# Side-chain changes in a nanobody against a barstar family protein

The starting design was a 115-residue nanobody (VHH) modelled against a barstar family protein from *Cypionkella* sp. All structures and outcomes described here were computed, and none was measured.

Target sequence: MKTQADIQATRPAIQIEIKGASISSIAGFYREINRVFMAGEDWVLGDSLDALSDMLYGGYGVAAGGGAVVILWSDMAQSRAALGVEATRGWLLAKLNTPGKFDRVAVQAQLDALERGDGPSYFAIIESIFAEHPRFQIVQA

Starting design: EVQLVESGGGLVQTGDSLRLSCAASGSTSNIDAMAWFRQAPGKQRELVARVFSDGSTRYADFAKVRFTISRDTAKQTVYLQMSSLRPEDTAVYYCAVHKGYQLYWGQGTQVTVSS

Residues are numbered sequentially along each chain, not by an antibody scheme.

The nanobody used both its CDR loops and its framework. Its Ala33, Arg50, Phe52 and His98 gathered around target Tyr57, and Arg50 formed a salt bridge with target Asp54. The CDR3 backbone hydrogen-bonded to target Gly59 and Gly65. In the framework, Gln44 and Arg45 lay along the target loop from Trp43 to Asp47, while Asp61 paired with target Lys95.

Each design was made from, and compared with, the best one so far, called the parent.

## 1. H98L

H98L, in CDR3, reduced predicted binding. Binder His98 had rested against target Tyr57 and hydrogen-bonded to the backbone of target Gly58. Leucine cannot form that bond, which may have mattered in this parent, but the design had no reliable pose to inspect.

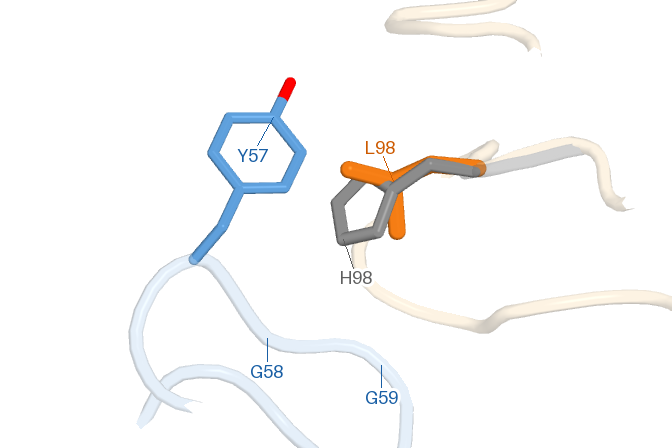
H98L overlaid on the parent's pose, with the old side chain gray, the new one orange and target Tyr57, Gly58 and Gly59 blue. Each close-up shows one of several predicted models, with close polar atoms joined by dashes; only those that persist from model to model count as bonds in the text.

## 2. R50N, Y59H and L103N

Combining R50N and Y59H in CDR2 with L103N in CDR3 reduced predicted binding. In the parent, Arg50 had paired with target Asp54, Tyr59 had grazed target Asp50, and Leu103 had lain against target Gly59 and Tyr60. The new design could not be placed with confidence, and no single change could be blamed.

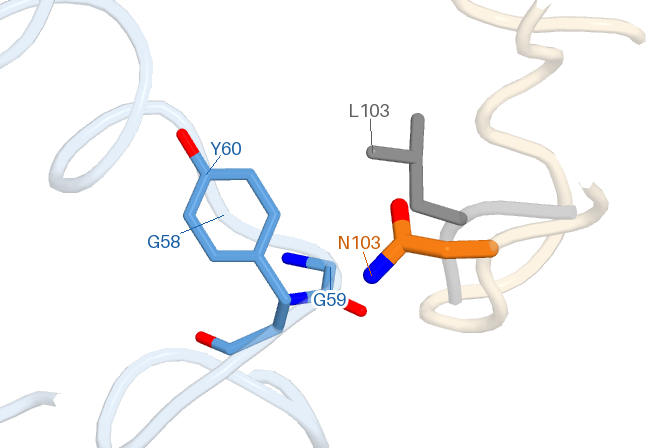
L103N overlaid on the parent's pose near target Gly58, Gly59 and Tyr60.

## 3. R58L

Predicted binding was reduced by R58L in CDR2. Binder Arg58 had made a hydrogen bond to target Ser53 and a salt bridge to target Glu132. A leucine side chain offers neither, which may explain why no dependable pose emerged.

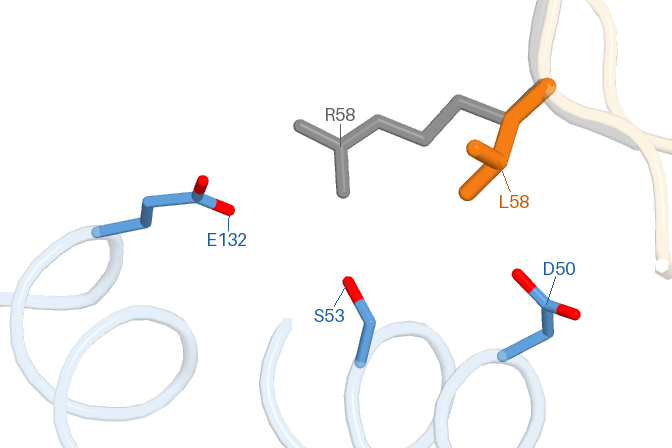
R58L overlaid on the parent's pose near target Asp50, Ser53 and Glu132.

## 4. L103A

With L103A in CDR3, predicted binding improved. Alanine kept the backbone hydrogen bond to target Gly59 but gave up leucine's contact with target Tyr60, which binder His98 now reached. Binder Asp32 also met target Tyr57 and binder Leu47 met target Asp50, although binder Asp61 lost its backbone bond to that aspartate. The smaller side chain may have let its neighbours settle more closely. This design became the parent.

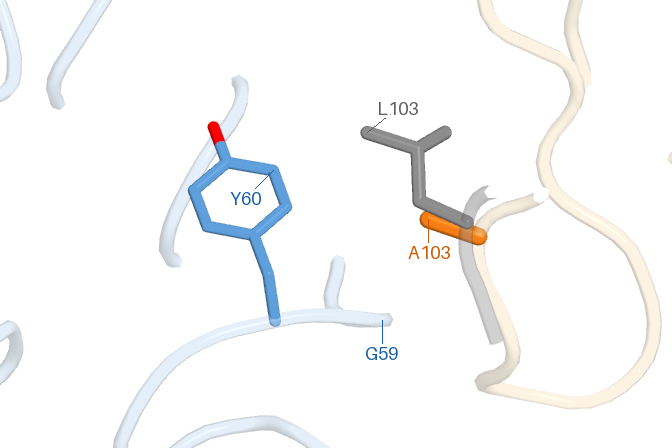
L103A beside target Gly59 and Tyr60.

## 5. R50N

R50N on its own greatly reduced predicted binding. Binder Arg50 had pressed against target Asp54 and Tyr57, forming a salt bridge with the former. Asparagine is short and neutral, so it probably supplied neither the reach nor the charge. Its pose was uncertain.

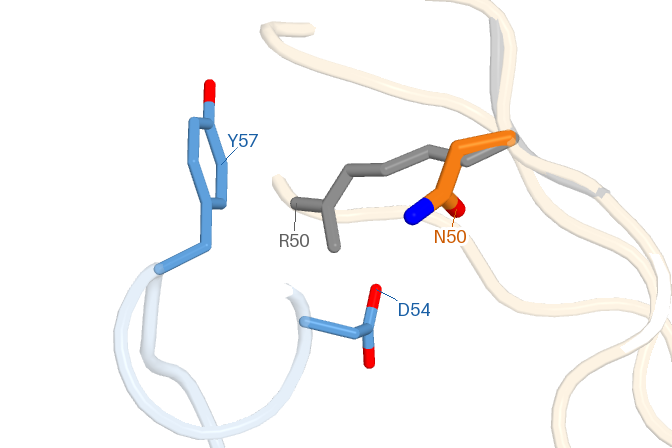
R50N overlaid on the parent's pose near target Asp54 and Tyr57.

## 6. R50Q

Predicted binding was sharply reduced with R50Q. Glutamine is longer than asparagine and can donate hydrogen bonds, yet it too gave no trustworthy pose. This suggested that polarity alone could not replace the salt bridge to target Asp54.

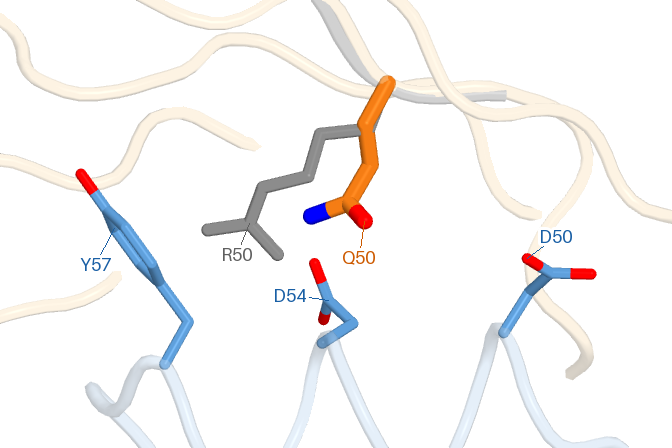
R50Q overlaid on the parent's pose near target Asp50, Asp54 and Tyr57.

## 7. D32N, R50G and F52K

D32N in CDR1, together with R50G and F52K in CDR2, greatly reduced predicted binding. All three original residues had touched target Tyr57, and no clear pose remained without them. Losing binder Arg50 could have been enough, but the effects were not separated.

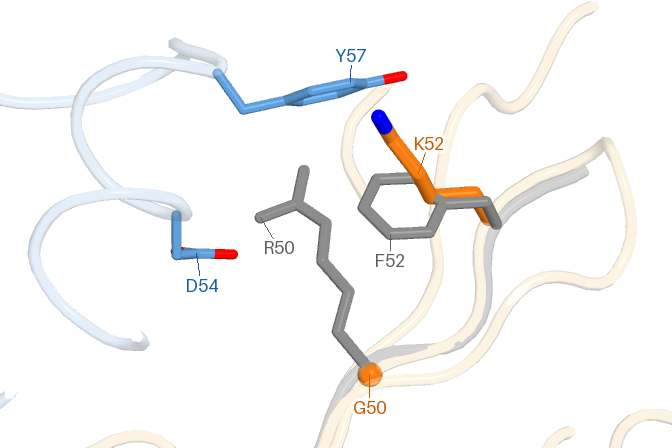
R50G and F52K overlaid on the parent's pose near target Asp54 and Tyr57.

## 8. R58Y

The R58Y change left predicted binding much reduced. In this parent, Arg58 had hydrogen-bonded to target Ser53. Tyrosine can also form hydrogen bonds, but its rigid, neutral ring may suit this acidic area less well than a flexible, positive side chain. The binder's placement was unresolved.

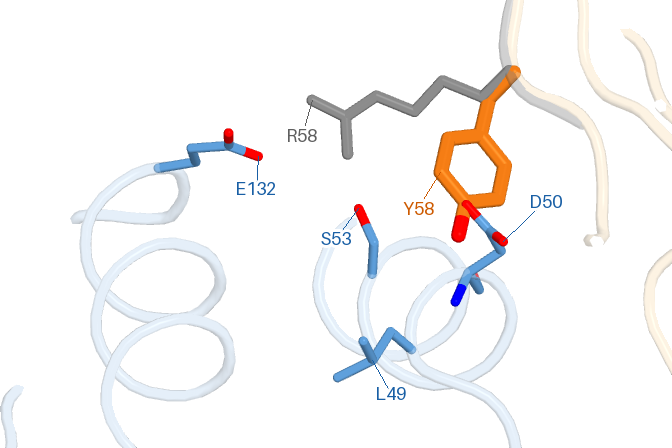
R58Y overlaid on the parent's pose near target Asp50, Ser53 and Glu132.

## 9. H98L

H98L, now made in the parent carrying Ala103, greatly improved predicted binding. Leucine stayed against target Tyr57 while giving up histidine's hydrogen bonds to target Asp54 and Gly58 and its contact with target Tyr60. Binder Phe37 and Ala103 took up contact with Tyr60, and binder Asp61 regained its backbone bond to target Asp50. Binder Asp32 left target Tyr57, and binder Phe37 and Arg50 no longer lay closely against target Asp54, though the salt bridge persisted.

The same change had reduced predicted binding in design 1, which differed only at binder position 103. Two leucines may have crowded each other, whereas leucine and alanine could fit beside the target's tyrosines. This design became the parent.

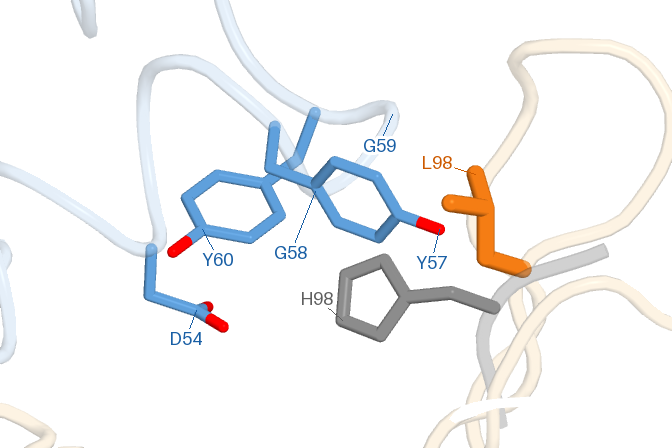
H98L among target Asp54, Tyr57, Gly58 and Tyr60.

## 10. Y101F

Y101F, in CDR3, reduced predicted binding. Binder Tyr101 had lain on target Gly65 and Gly66, with a backbone hydrogen bond to Gly65. The new design adopted a different pose, in which Phe101 met a largely hydrophobic group of target residues, including Trp73, Met76, Phe123 and Phe130. Only a hydroxyl had been removed, and the old contacts did not explain why it mattered.

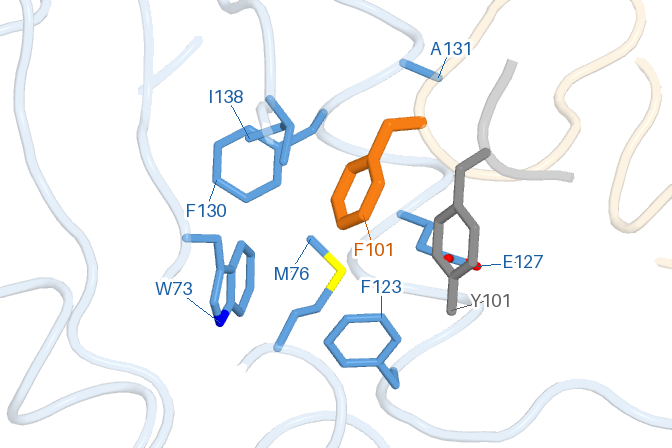
Y101F near target Trp73, Met76, Phe123 and Phe130, with the parent overlaid on the new pose.

## 11. A33L, Y59T and Y101F

Predicted binding was strongly reduced when A33L in CDR1 and Y59T in CDR2 accompanied Y101F. Binder Ala33 and Tyr59 had only brushed target Tyr57 and Asp50, respectively. Y101F had been unfavorable alone, but without a reliable pose or separate tests, the roles of the other two changes stayed unclear.

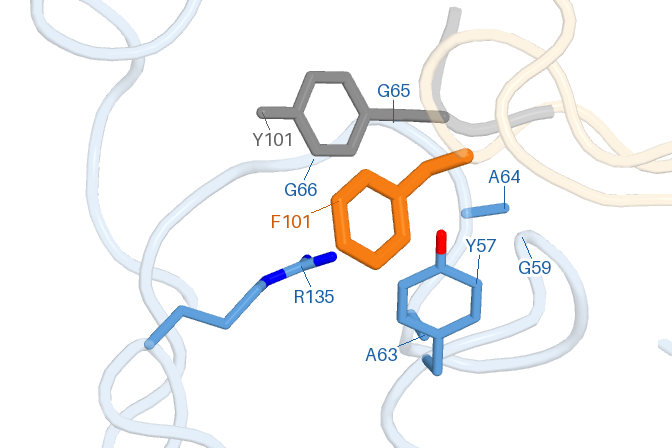
Y101F overlaid on the parent's pose near target Ala64, Gly65 and Gly66.

## 12. R50Y

Introducing R50Y greatly reduced predicted binding. An aromatic ring might in principle stack on target Tyr57, but it cannot reproduce arginine's salt bridge with target Asp54. That loss plausibly accounted for the lack of a settled pose.

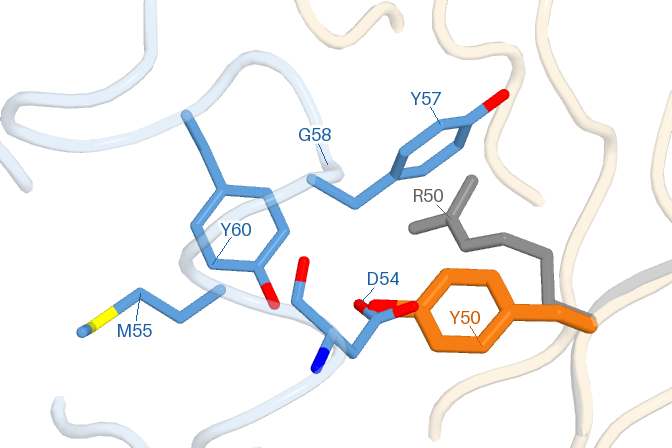
R50Y overlaid on the parent's pose near target Asp54, Tyr57 and Tyr60.

## 13. S53N, Y59I and Q102S

Together, S53N and Y59I in CDR2 and Q102S in CDR3 improved predicted binding. Binder position 53 had no consistent target contact before or after. Binder Ile59, like the tyrosine it replaced, only grazed target Asp50, and binder Ser102 kept a faint contact with target Gly59 while losing one with target Ala64.

The clearer difference lay at binder Arg58, which now leaned on target Ser53 and formed a salt bridge with target Asp54. The benefit may therefore have been indirect, and it could not be assigned to one change. All three were carried forward in the new parent.

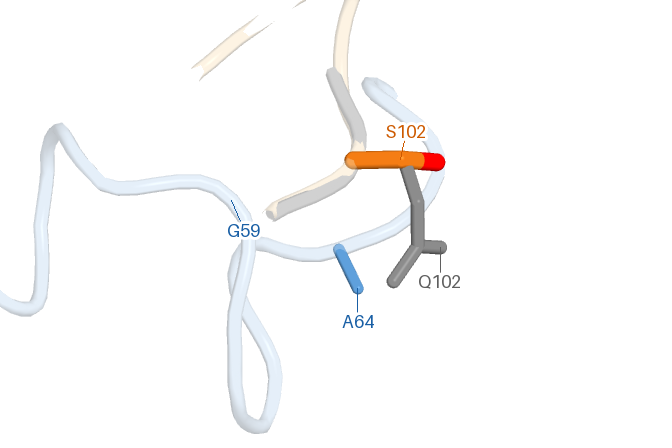
Q102S beside target Gly59 and Ala64.

## 14. Y101F

Repeated in this parent, Y101F greatly reduced predicted binding. The pose again changed, taking binder residue 101 from target Gly65 and Gly66 to the group around target Trp73 and Phe130. The recurrence suggested that the more polar tyrosine helped favor the original placement.

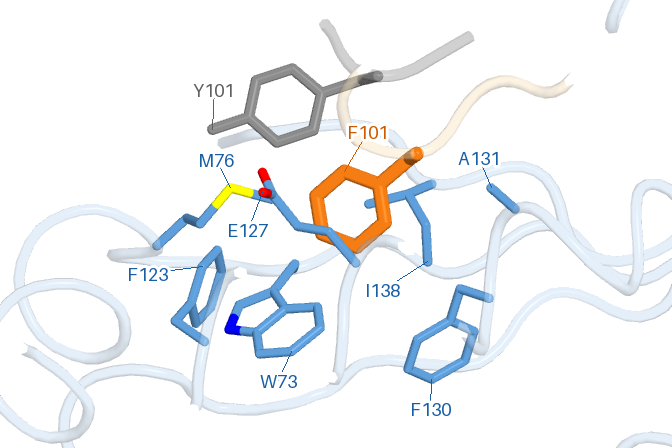
Y101F near target Trp73, Phe123, Phe130 and Ile138, with the parent overlaid on the new pose.

## 15. R50F

With R50F, predicted binding was greatly reduced. Phenylalanine offers a hydrophobic face to target Tyr57 but has no charge to pair with target Asp54. As with the other replacements of binder Arg50, no convincing pose was found, again pointing to the salt bridge.

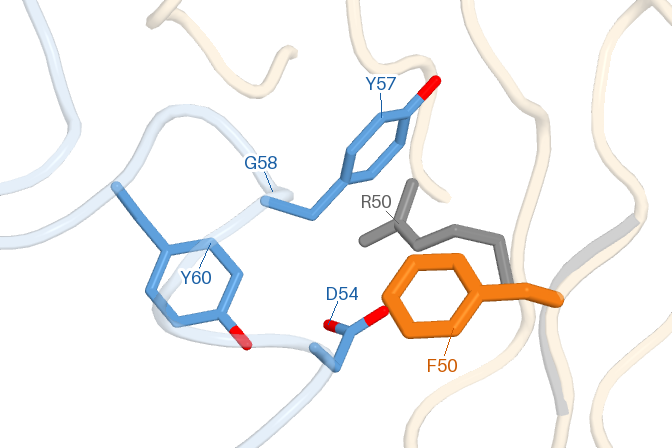
R50F overlaid on the parent's pose near target Asp54, Tyr57 and Tyr60.

## 16. R50L, F52G and I59F

The CDR2 changes R50L, F52G and I59F sharply reduced predicted binding. They removed a charge paired with target Asp54, deleted a ring resting on target Tyr57 and added bulk near target Asp50. The pose was uncertain, and although losing binder Arg50 probably contributed, the individual effects were not isolated.

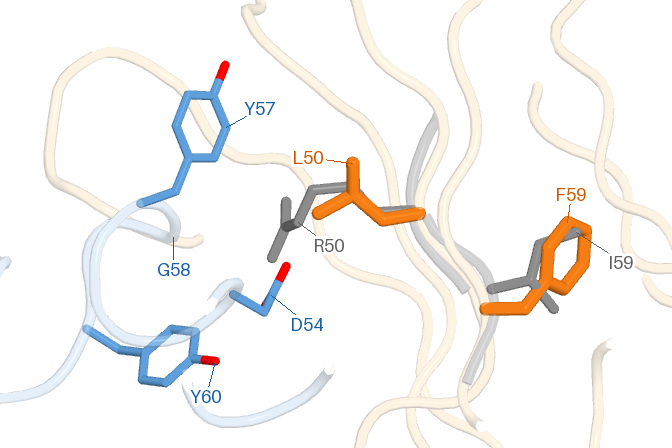
R50L and I59F overlaid on the parent's pose, with target Asp54, Tyr57, Gly58 and Tyr60.

## The resulting design and what the target favors

Design 13 was the best overall, with predicted binding greatly improved over the start. It carried S53N, Y59I, H98L, Q102S and L103A.

Final design: EVQLVESGGGLVQTGDSLRLSCAASGSTSNIDAMAWFRQAPGKQRELVARVFNDGSTRIADFAKVRFTISRDTAKQTVYLQMSSLRPEDTAVYYCAVLKGYSAYWGQGTQVTVSS

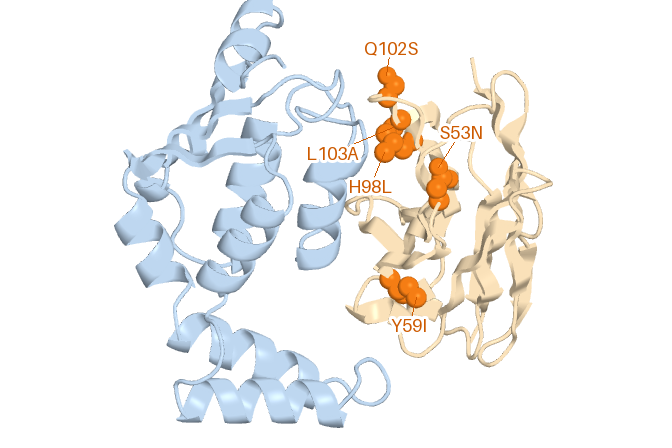
The whole final complex, with the target pale blue, the binder pale orange and the side chains that differ from the start as orange spheres.

The predictions favored arginine at binder positions 50 and 58, both paired with target Asp54, and nonpolar surfaces against the target's tyrosines. Binder Ala33, Phe52 and Leu98 met target Tyr57, while binder Phe37 and Ala103 met target Tyr60. Leucine at binder position 98 helped only with the small alanine at 103. Tyrosine was preferred at binder position 101, and the backbones of residues 101 and 103 bonded to target Gly65 and Gly59, respectively.

The framework supplied much of the remaining interface, although these positions were never varied. Binder Gln44, Arg45 and Trp105 met the target loop beginning at Trp43, and binder Asp61 paired with target Lys95. The peripheral binder positions 53, 59 and 102 accepted changes as a group.

The predictions argued against neutral replacements for binder Arg50 or Arg58, phenylalanine at binder position 101, and leucines at both 98 and 103.